# Side-chain replacements in a minibinder against acylphosphatase

## The starting interface

The starting design was a 63-residue minibinder with three helices, modelled against a loop-rich face of acylphosphatase from *Rubrobacter xylanophilus*. All structures and binding effects described here were computed, and none was measured in an experiment.

Target sequence: MCCRRVFRLSHRKEGMESARQTKRVRVYVSGRVQGVFFRDSTRERAERLGVSGWVRNLPDGRVEAVFEGEAGAVDELVRWCHEGPPHARVEGVEVEEEPASGGARGFEVR

Starting binder sequence: PPPLPPAERRRRYEEFLEAGRALARERHGVNLEGASREELERALRQLFDPRNVEEPRRRYLEP

Co-folded model of the target and the binder:
Amino acid sequence: MCCRRVFRLSHRKEGMESARQTKRVRVYVSGRVQGVFFRDSTRERAERLGVSGWVRNLPDGRVEAVFEGEAGAVDELVRWCHEGPPHARVEGVEVEEEPASGGARGFEVR
Amino acid sequence: PPPLPPAERRRRYEEFLEAGRALARERHGVNLEGASREELERALRQLFDPRNVEEPRRRYLEP
């Protein structure tokens, strides 16, 4: 009877709550998304949400971004990318989760 | 990206200018309704990252 998980199997689960709340994603936005102030609008919203990262236009016509921060805020920003600023026509949003870097600071237009 | 016909390029640039006018009003409180195209472009370069104006010009207006 004495060996049924004597440890509290690590309080790493409690520490994991913080790590699980920090999320990093890479996002690719397709459609009519360049030339409509997508990058500036993404930065403005990221700053309001406290999300760090960057955004850039790709030569193939997509917008690429990285978002890192509190998971709910990151998810909100991704949800916004499906709509974009007023003159965008978003046709798709691809999201790839990445390991959090842990040192994210501010949001940059590249 | 596929090449656009000249009329469509002009239309896309006009849409860009309109998006910028709307954002200037909404985000900075700046009314550009009476601005000439050149005045609008100048204002957008001052209010936003200049690449937001130069890239659409290069893509849609310049060869």
């Amino acid at each position: 009877m004495c060996c049924r998980r004597v440890f509290r199997l690590s309080h790493r689960k409690e520490g994991m709550e913080s790590a699980r709340q920090t999320k990093r994603v890479r996002v690719y936005v397709s459609g009519r998304v360049q030339g409509v102030f997508f990058r500036d609008s993404t930065r403005e919203r990221a700053e309001r949400l406290g999300v760090s990262g960057w955004v850039r236009n790709l030569p193939d016509g997509r917008v690429e971004a990285v978002f890192e921060g509190e998971a709910g805020a990151v998810d909100e920003l991704v949800r916004w990318c499906h709509e974009g600023p007023p003159h965008a026509r978003v046709e798709g949003v691809e999201v790839e989760e990445e390991p959090a870097s842990g040192g994210a600071r501010g949001f940059e237009v590249r | 990206p596929p090449p656009l016909p000249p009329a469509e390029r002009r239309r896309r640039y006009e849409e860009f200018l309109e998006a910028g006018r709307a954002l200037a009003r909404e985000r900075h409180g700046v009314n550009l309704e009476g601005a000439s195209r050149e005045e609008l472009e100048r204002a957008l370069r001052q209010l936003f990252d200049p690449r937001n104006v130069e890239e659409p010009r290069r893509r849609y207006l310049e060869p």

Target residues are labelled as such throughout, and all others belong to the binder. The interface centered on target Phe37, a loop residue surrounded by Phe16, Ala19 and Leu23 of helix 1, Leu44 of helix 2, Phe48 of the following loop and Asn52 of helix 3. Along helix 1, Glu15 formed a salt bridge with target Arg32, and Arg27 lay against target Asp40 and Glu44. On helix 3, Glu55 paired with target Arg39, Arg51 hydrogen-bonded to the backbone of target Val109, and Arg59 to target Gln34.

Each trial was built on and compared with the parent sequence, meaning the best design up to that point. Replacements were carried forward only where stated.

## The surface around target Phe37

In trial 1, Glu18→Gln + Leu23→Tyr was computed to be unfavorable. In helix 1 of the parent sequence, Glu18 grazed target His87 and Leu23 rested on target Phe37. The variant could not be placed reliably on the target. The larger tyrosine may have crowded that site, but the two replacements were not separated.

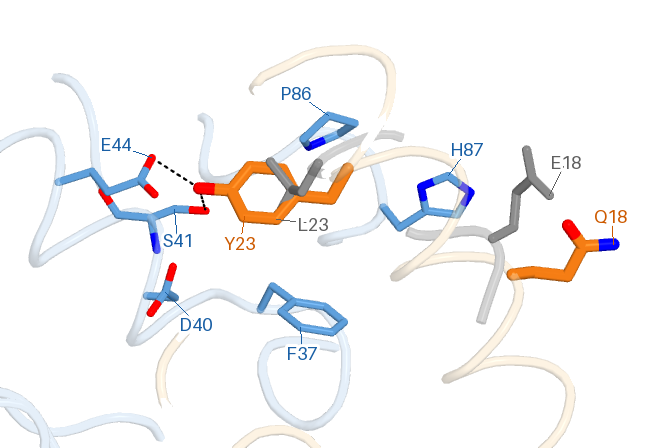
Leu23→Tyr + Glu18→Gln near target Phe37, Pro86 and His87, with old side chains in gray, new ones in orange and target residues in blue. These views use one predicted model apiece and draw its polar contacts as dashes; the text goes by what most predictions agree on, which may be fewer bonds.

Trial 2, Ala43→Val + Asn52→Asp, was predicted to bind far more tightly and became the parent sequence. Position 43 in helix 2 made no consistent target contact with either side chain. Asn52 had hydrogen-bonded to target Arg39 and Asp40. Asp52 stayed against target Phe37, formed a salt bridge with target Arg39 and hydrogen-bonded to the backbone of target Asp40. Aspartate offers nearly the shape of asparagine with a charge complementary to arginine, a plausible benefit, although this trial alone could not apportion the gain.

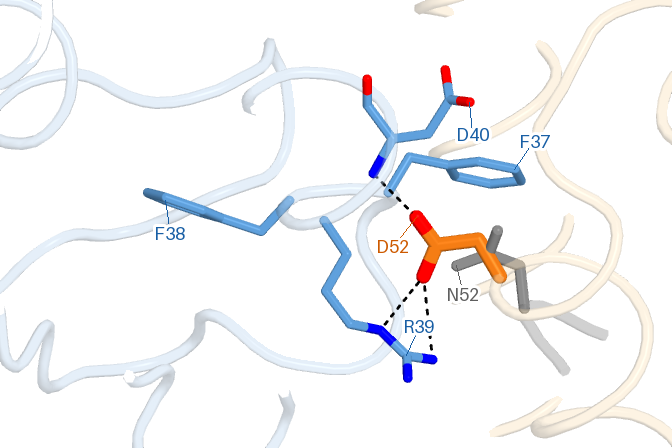
Asn52→Asp with target Phe37, Arg39 and Asp40.

The calculation disfavored Glu18→Leu + Phe48→Leu in trial 3. Leu18 made lighter contact with target His87 than the glutamate had, while Leu48 still met target Phe37 and Asp40. Elsewhere, Arg27 lost a salt bridge with target Glu44. Leucine may have filled the space less well than an aromatic ring, but either replacement could have been responsible.

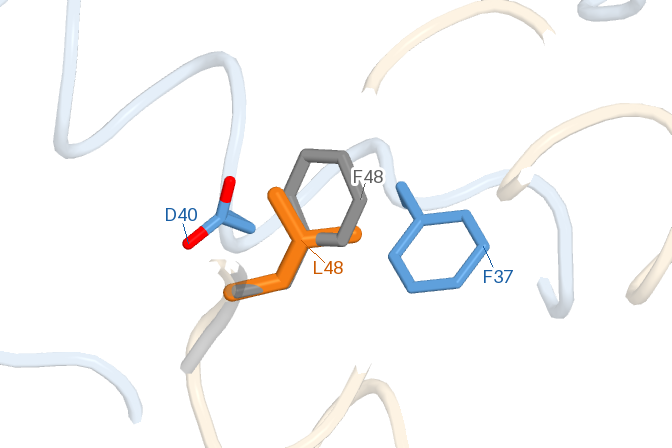
Phe48→Leu beside target Phe37 and Asp40.

Asp52→Trp, in trial 4, was predicted to bind much more weakly. The aspartate had fitted among target Phe37, Arg39 and Asp40, whereas the tryptophan variant had no dependable modelled position. The bulky indole was probably too large for this site.

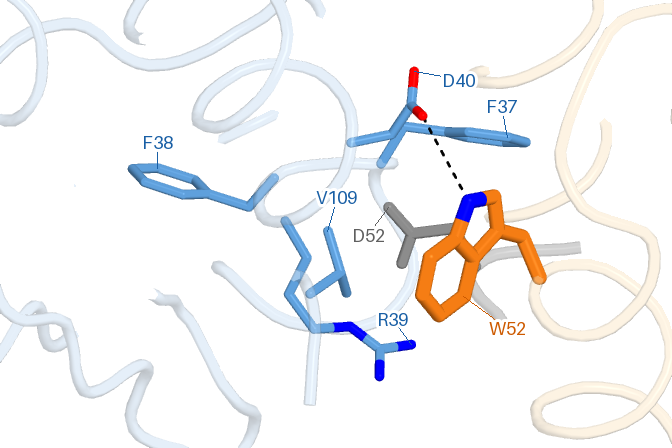
Asp52→Trp among target Phe37, Arg39, Asp40 and Val109.

## The flanks at target Asp40, Pro86 and Arg39

Trial 5 introduced Asp49→Lys, which was computed to be probably unfavorable. Loop residue Asp49 had touched target Val109 and Asp40, bonding to the latter through its own backbone despite their like charges. Lysine removed the charge conflict but held no steady contact, and neighboring Phe48 no longer met target Asp40. The seating of the loop may have mattered more than the apparent repulsion.

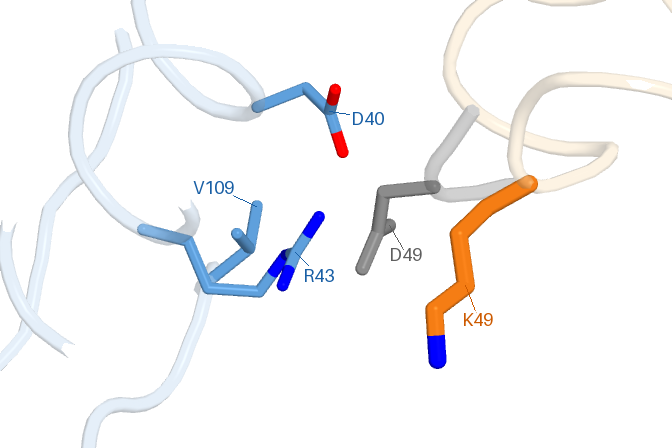
Asp49→Lys with target Asp40, Arg43 and Val109.

In trial 6, Ala22→Leu was disfavored by the calculation, though with some doubt. Ala22 in helix 1 had skimmed target Pro86 and His87. Leucine engaged neither consistently, so its extra hydrophobic surface apparently went unused, and both Asp49 and Asp52 lost packing against target Asp40.

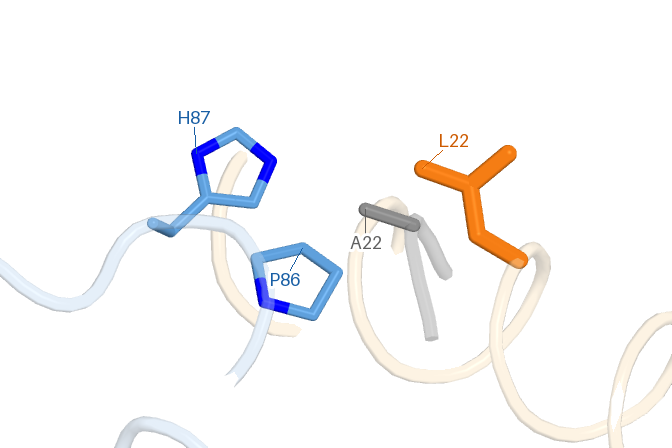
Ala22→Leu near target Pro86 and His87.

Much weaker binding was predicted for Leu23→Phe in trial 7. Leu23 had nestled against target Phe37 and Pro86, and no reliable arrangement of the complex emerged with phenylalanine. Together with the tyrosine variant of trial 1, this suggested that the site had room for a branched aliphatic side chain but not for a rigid ring.

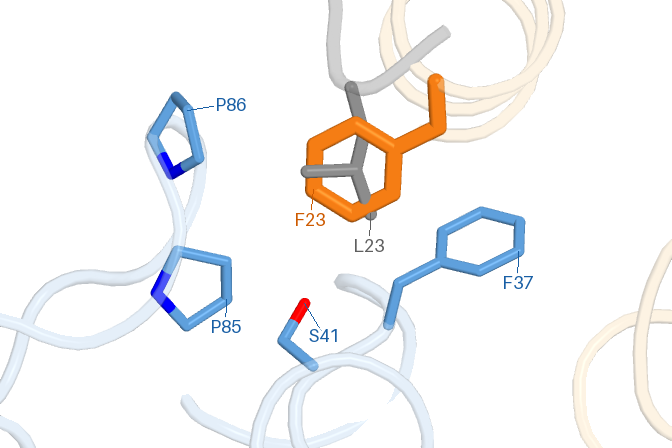
Leu23→Phe with target Phe37, Ser41, Pro85 and Pro86.

Trial 8 combined Glu18→Ser + Glu55→Tyr and was computed to be strongly unfavorable. Ser18 retained only a glancing contact with target His87. Tyr55 lay against target Gln34 and Asn57 and hydrogen-bonded to the former, but gave up the glutamate's salt bridge with target Arg39. The lost charge pair was a reasonable explanation, though a contribution from position 18 could not be excluded.

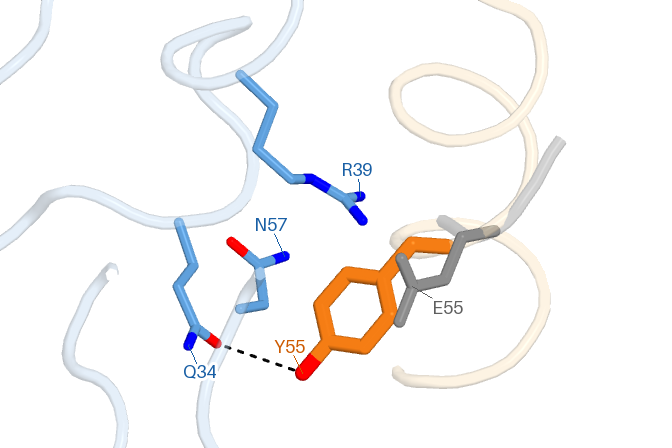
Glu55→Tyr among target Gln34, Arg39 and Asn57.

## The binder's loop and helix 3

Phe48→Tyr left predicted binding essentially unchanged in trial 9. Both rings lay against target Phe37 and Asp40, and the added hydroxyl found no hydrogen-bond partner on the target. Arg27 lost its salt bridge with target Glu44 here too, which suggested that this loss alone did not explain trial 3.

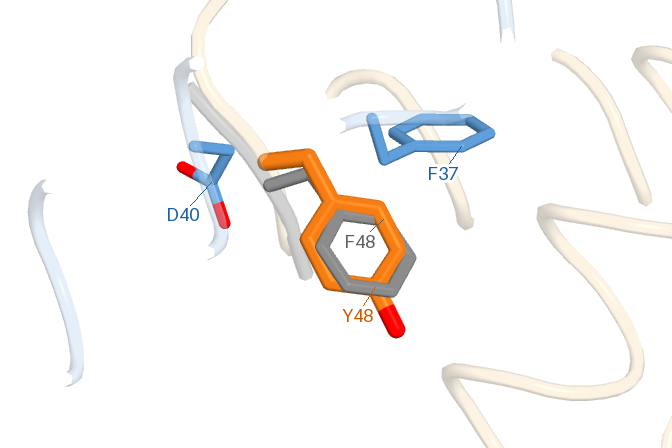
Phe48→Tyr beside target Phe37 and Asp40.

Trial 10, the reversion Asp52→Asn, was strongly disfavored by the calculation. Asparagine hydrogen-bonded to target Asp40 but lacked the aspartate's close packing and its salt bridge with target Arg39. Ala19 also lost contact with target Phe37. Because Val43 remained in place, this comparison isolated position 52 and supported Asp52 as the main source of the gain in trial 2.

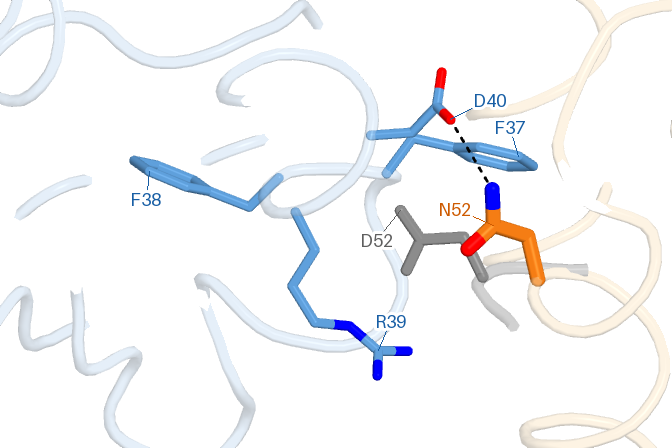
Asp52→Asn with target Phe37, Arg39 and Asp40.

In trial 11, Asp52→Thr was computed to be roughly neutral. Threonine gave up the salt bridge but fitted against target Arg39, Asp40 and Val109, while Asp49 gained a salt bridge with target Arg43. A negative charge at position 52 was therefore not indispensable. Compact packing and the new neighboring charge pair may have compensated.

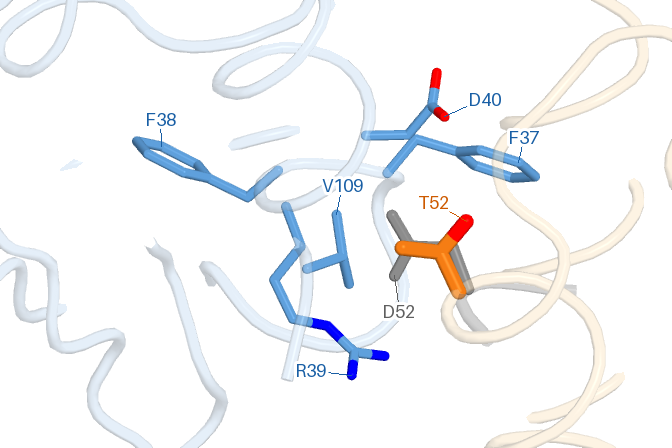
Asp52→Thr among target Phe37, Arg39, Asp40 and Val109.

Trial 12, Pro56→Asn, was favored by the calculation and entered the parent sequence. Pro56 had no lasting target contact, and Asn56 only brushed target Gly35. Phe16 gained packing against that glycine, while Asp52 lost some packing and its hydrogen bond to the backbone of target Asp40. These contacts did not clearly explain the gain. Removing proline, which lacks a backbone amide hydrogen, may have let helix 3 adopt a more suitable shape.

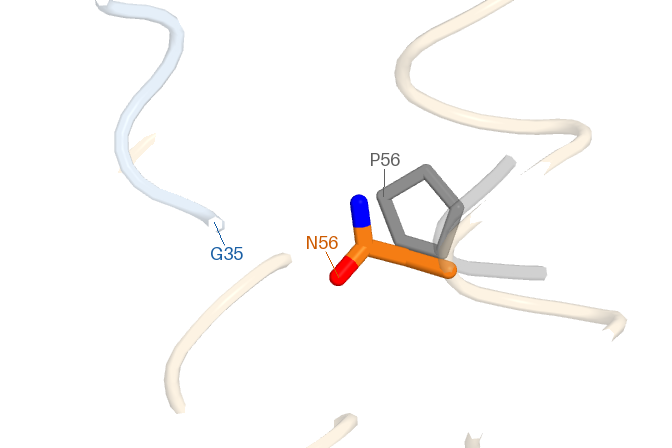
Pro56→Asn near target Gly35.

Arg59→Asn made no appreciable difference to predicted binding in trial 13. The shorter side chain lost the hydrogen bond to target Gln34 and found no other regular partner, so that bond from helix 3 appeared to contribute little.

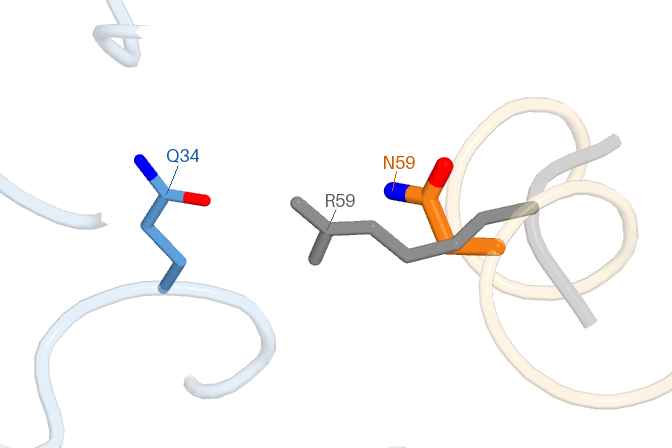
Arg59→Asn near target Gln34.

## Helix 1 and the charged rim

In trial 14, Arg27→Phe was predicted to bind more weakly. Arg27 had formed salt bridges with target Asp40 and Glu44, despite the nearby positive charge of target Arg43. Phenylalanine lay against target Ser41 and Glu44 but could not pair with either acid, and Glu55 lost its salt bridge with target Arg39. This acidic patch of the target helix seemed better served by a positive side chain.

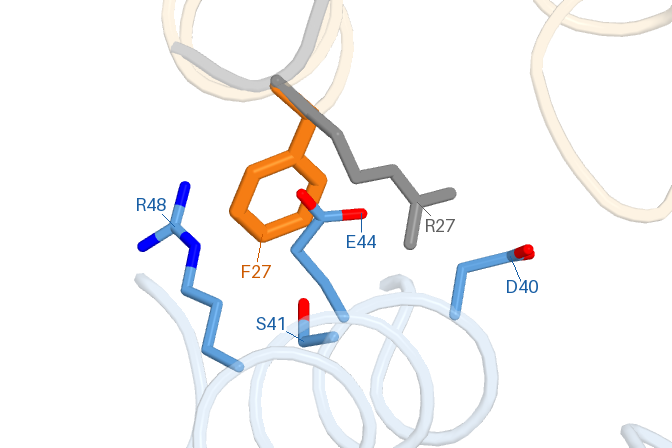
Arg27→Phe with target Asp40, Ser41, Glu44 and Arg48, the old binder superimposed on the new pose.

Trial 15, Arg27→Phe + Arg59→Glu, was computed to be highly unfavorable. Phe27 again exchanged salt bridges for packing, now against target Ser41, Glu44, Arg45 and Arg48, and Glu59 did not keep the bond to target Gln34. Glu15, Phe16 and Ala19 lost their respective contacts with target Arg32, Gly35 and His87. Helix 1 appeared to have shifted, at a cost that a new salt bridge from Glu26 to target Arg45 did not offset.

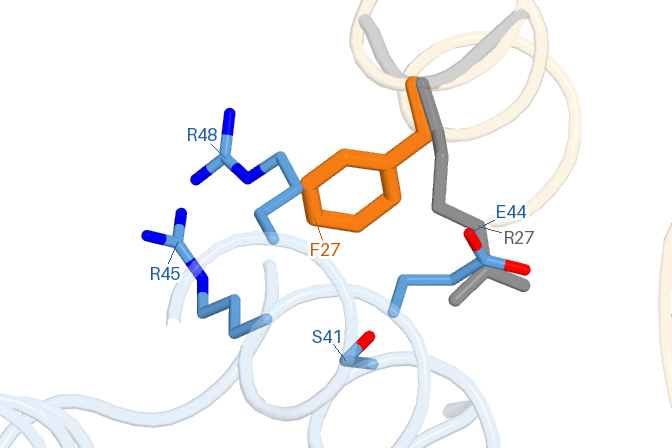
Arg27→Phe with target Ser41, Glu44, Arg45 and Arg48, the old binder overlaid on the new pose.

For Ala19→Trp + Arg51→Met, trial 16 predicted far weaker binding. Trp19 kept the alanine's contacts with target Phe37 and His87 and extended to target Val36, Pro85 and Pro86. Met51 lost the arginine's hydrogen bond to the backbone of target Val109 and merely grazed target Arg39, while Glu15 parted from target Arg32. Broader hydrophobic contact apparently did not repay the lost polar interactions, although neither replacement was tested alone.

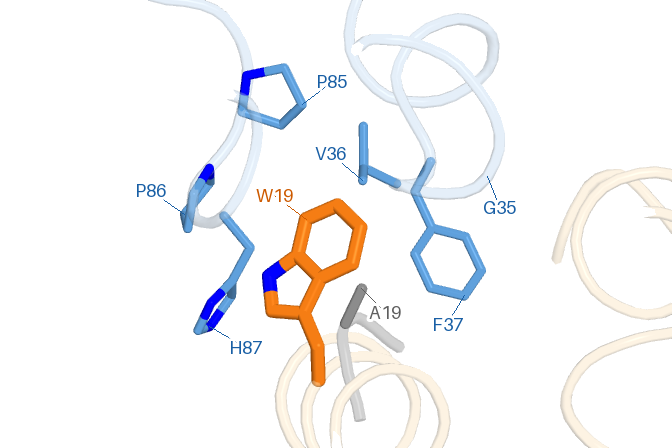
Ala19→Trp among target Val36, Phe37, Pro85, Pro86 and His87.

Asp52→Glu + Glu55→Arg was heavily disfavored by the calculation in trial 17. Both original acids had paired with target Arg39. The longer Glu52 preserved its salt bridge but no longer lay against target Phe37, and Arg55 placed a positive charge beside the target arginine. Repulsion and poorer fit may both have contributed.

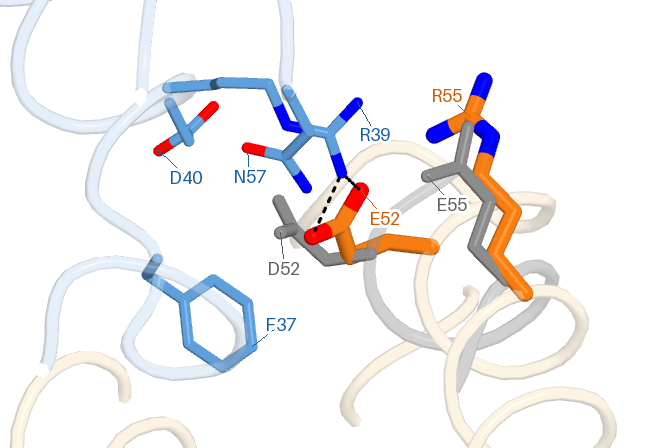
Asp52→Glu + Glu55→Arg with target Phe37, Arg39, Asp40 and Asn57.

In trial 18, Glu18→Ala was computed to be slightly favorable and was carried into the parent sequence. Both side chains made only marginal contact with target His87, so the contacts offered no explanation. Alanine's preference for helices may have helped a little.

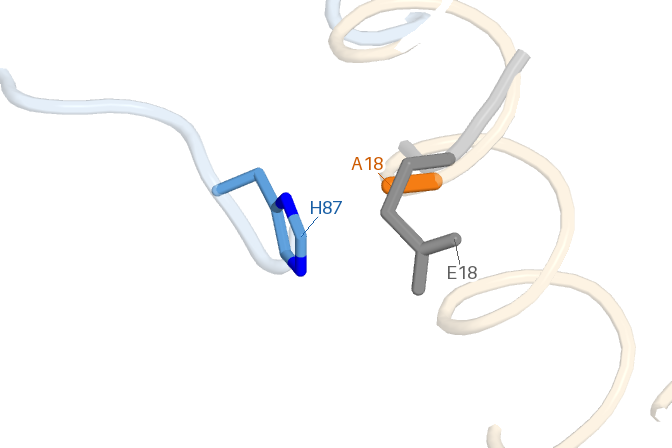
Glu18→Ala beside target His87.

Trial 19, Phe16→Met + Asp52→Ser, was predicted to bind much more weakly. Met16 still met target Gly35 and Phe37, though without an aromatic ring. Ser52 remained against target Phe37 but lost the salt bridge with target Arg39, and Arg27 lost its pairing with target Asp40. Serine showed none of the alternative packing seen with threonine, which may have mattered, but its effect could not be separated from that of Met16.

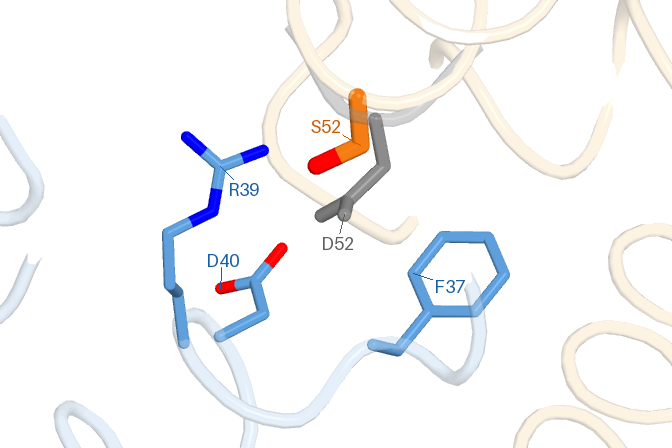
Asp52→Ser with target Phe37, Arg39 and Asp40.

## The interface as a whole

The best design came from trial 18 and carried Glu18→Ala + Ala43→Val + Asn52→Asp + Pro56→Asn. It was predicted to bind far more tightly than the starting design, and its interface was modelled with confidence.

Final binder sequence: PPPLPPAERRRRYEEFLAAGRALARERHGVNLEGASREELERVLRQLFDPRDVEENRRRYLEP

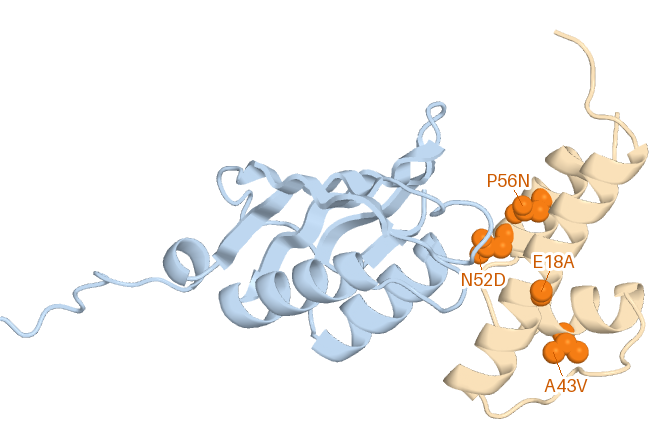
The whole final complex, with the target in pale blue, the binder in pale orange and side chains that differ from the start as orange spheres.

The predictions favored a binder that enclosed target Phe37 with closely sized side chains: aromatic Phe16, small Ala19, aliphatic Leu23 and either phenylalanine or tyrosine at position 48. Around this core they favored complementary charges, with Glu15 facing target Arg32, Arg27 facing target Asp40 and Glu44, and Asp52 and Glu55 facing target Arg39. Position 52 was especially selective, as aspartate and threonine performed comparably while asparagine and tryptophan fell far behind. The favored design also kept Asp49 against target Asp40 and Arg51 bonded to the backbone of target Val109. At the margins, asparagine was preferred to proline at position 56, alanine was slightly preferred to glutamate at position 18, and position 59 tolerated asparagine.

The calculations argued against aromatic rings at positions 23, 27 and 52 and, less certainly, against leucine at 22 or lysine at 49. Enlarging Ala19 and removing the acid at position 55 were also disfavored, though only in combination with other replacements. Overall, the predictions favored a snug fit around target Phe37 with the surrounding charge pairs preserved over added hydrophobic bulk.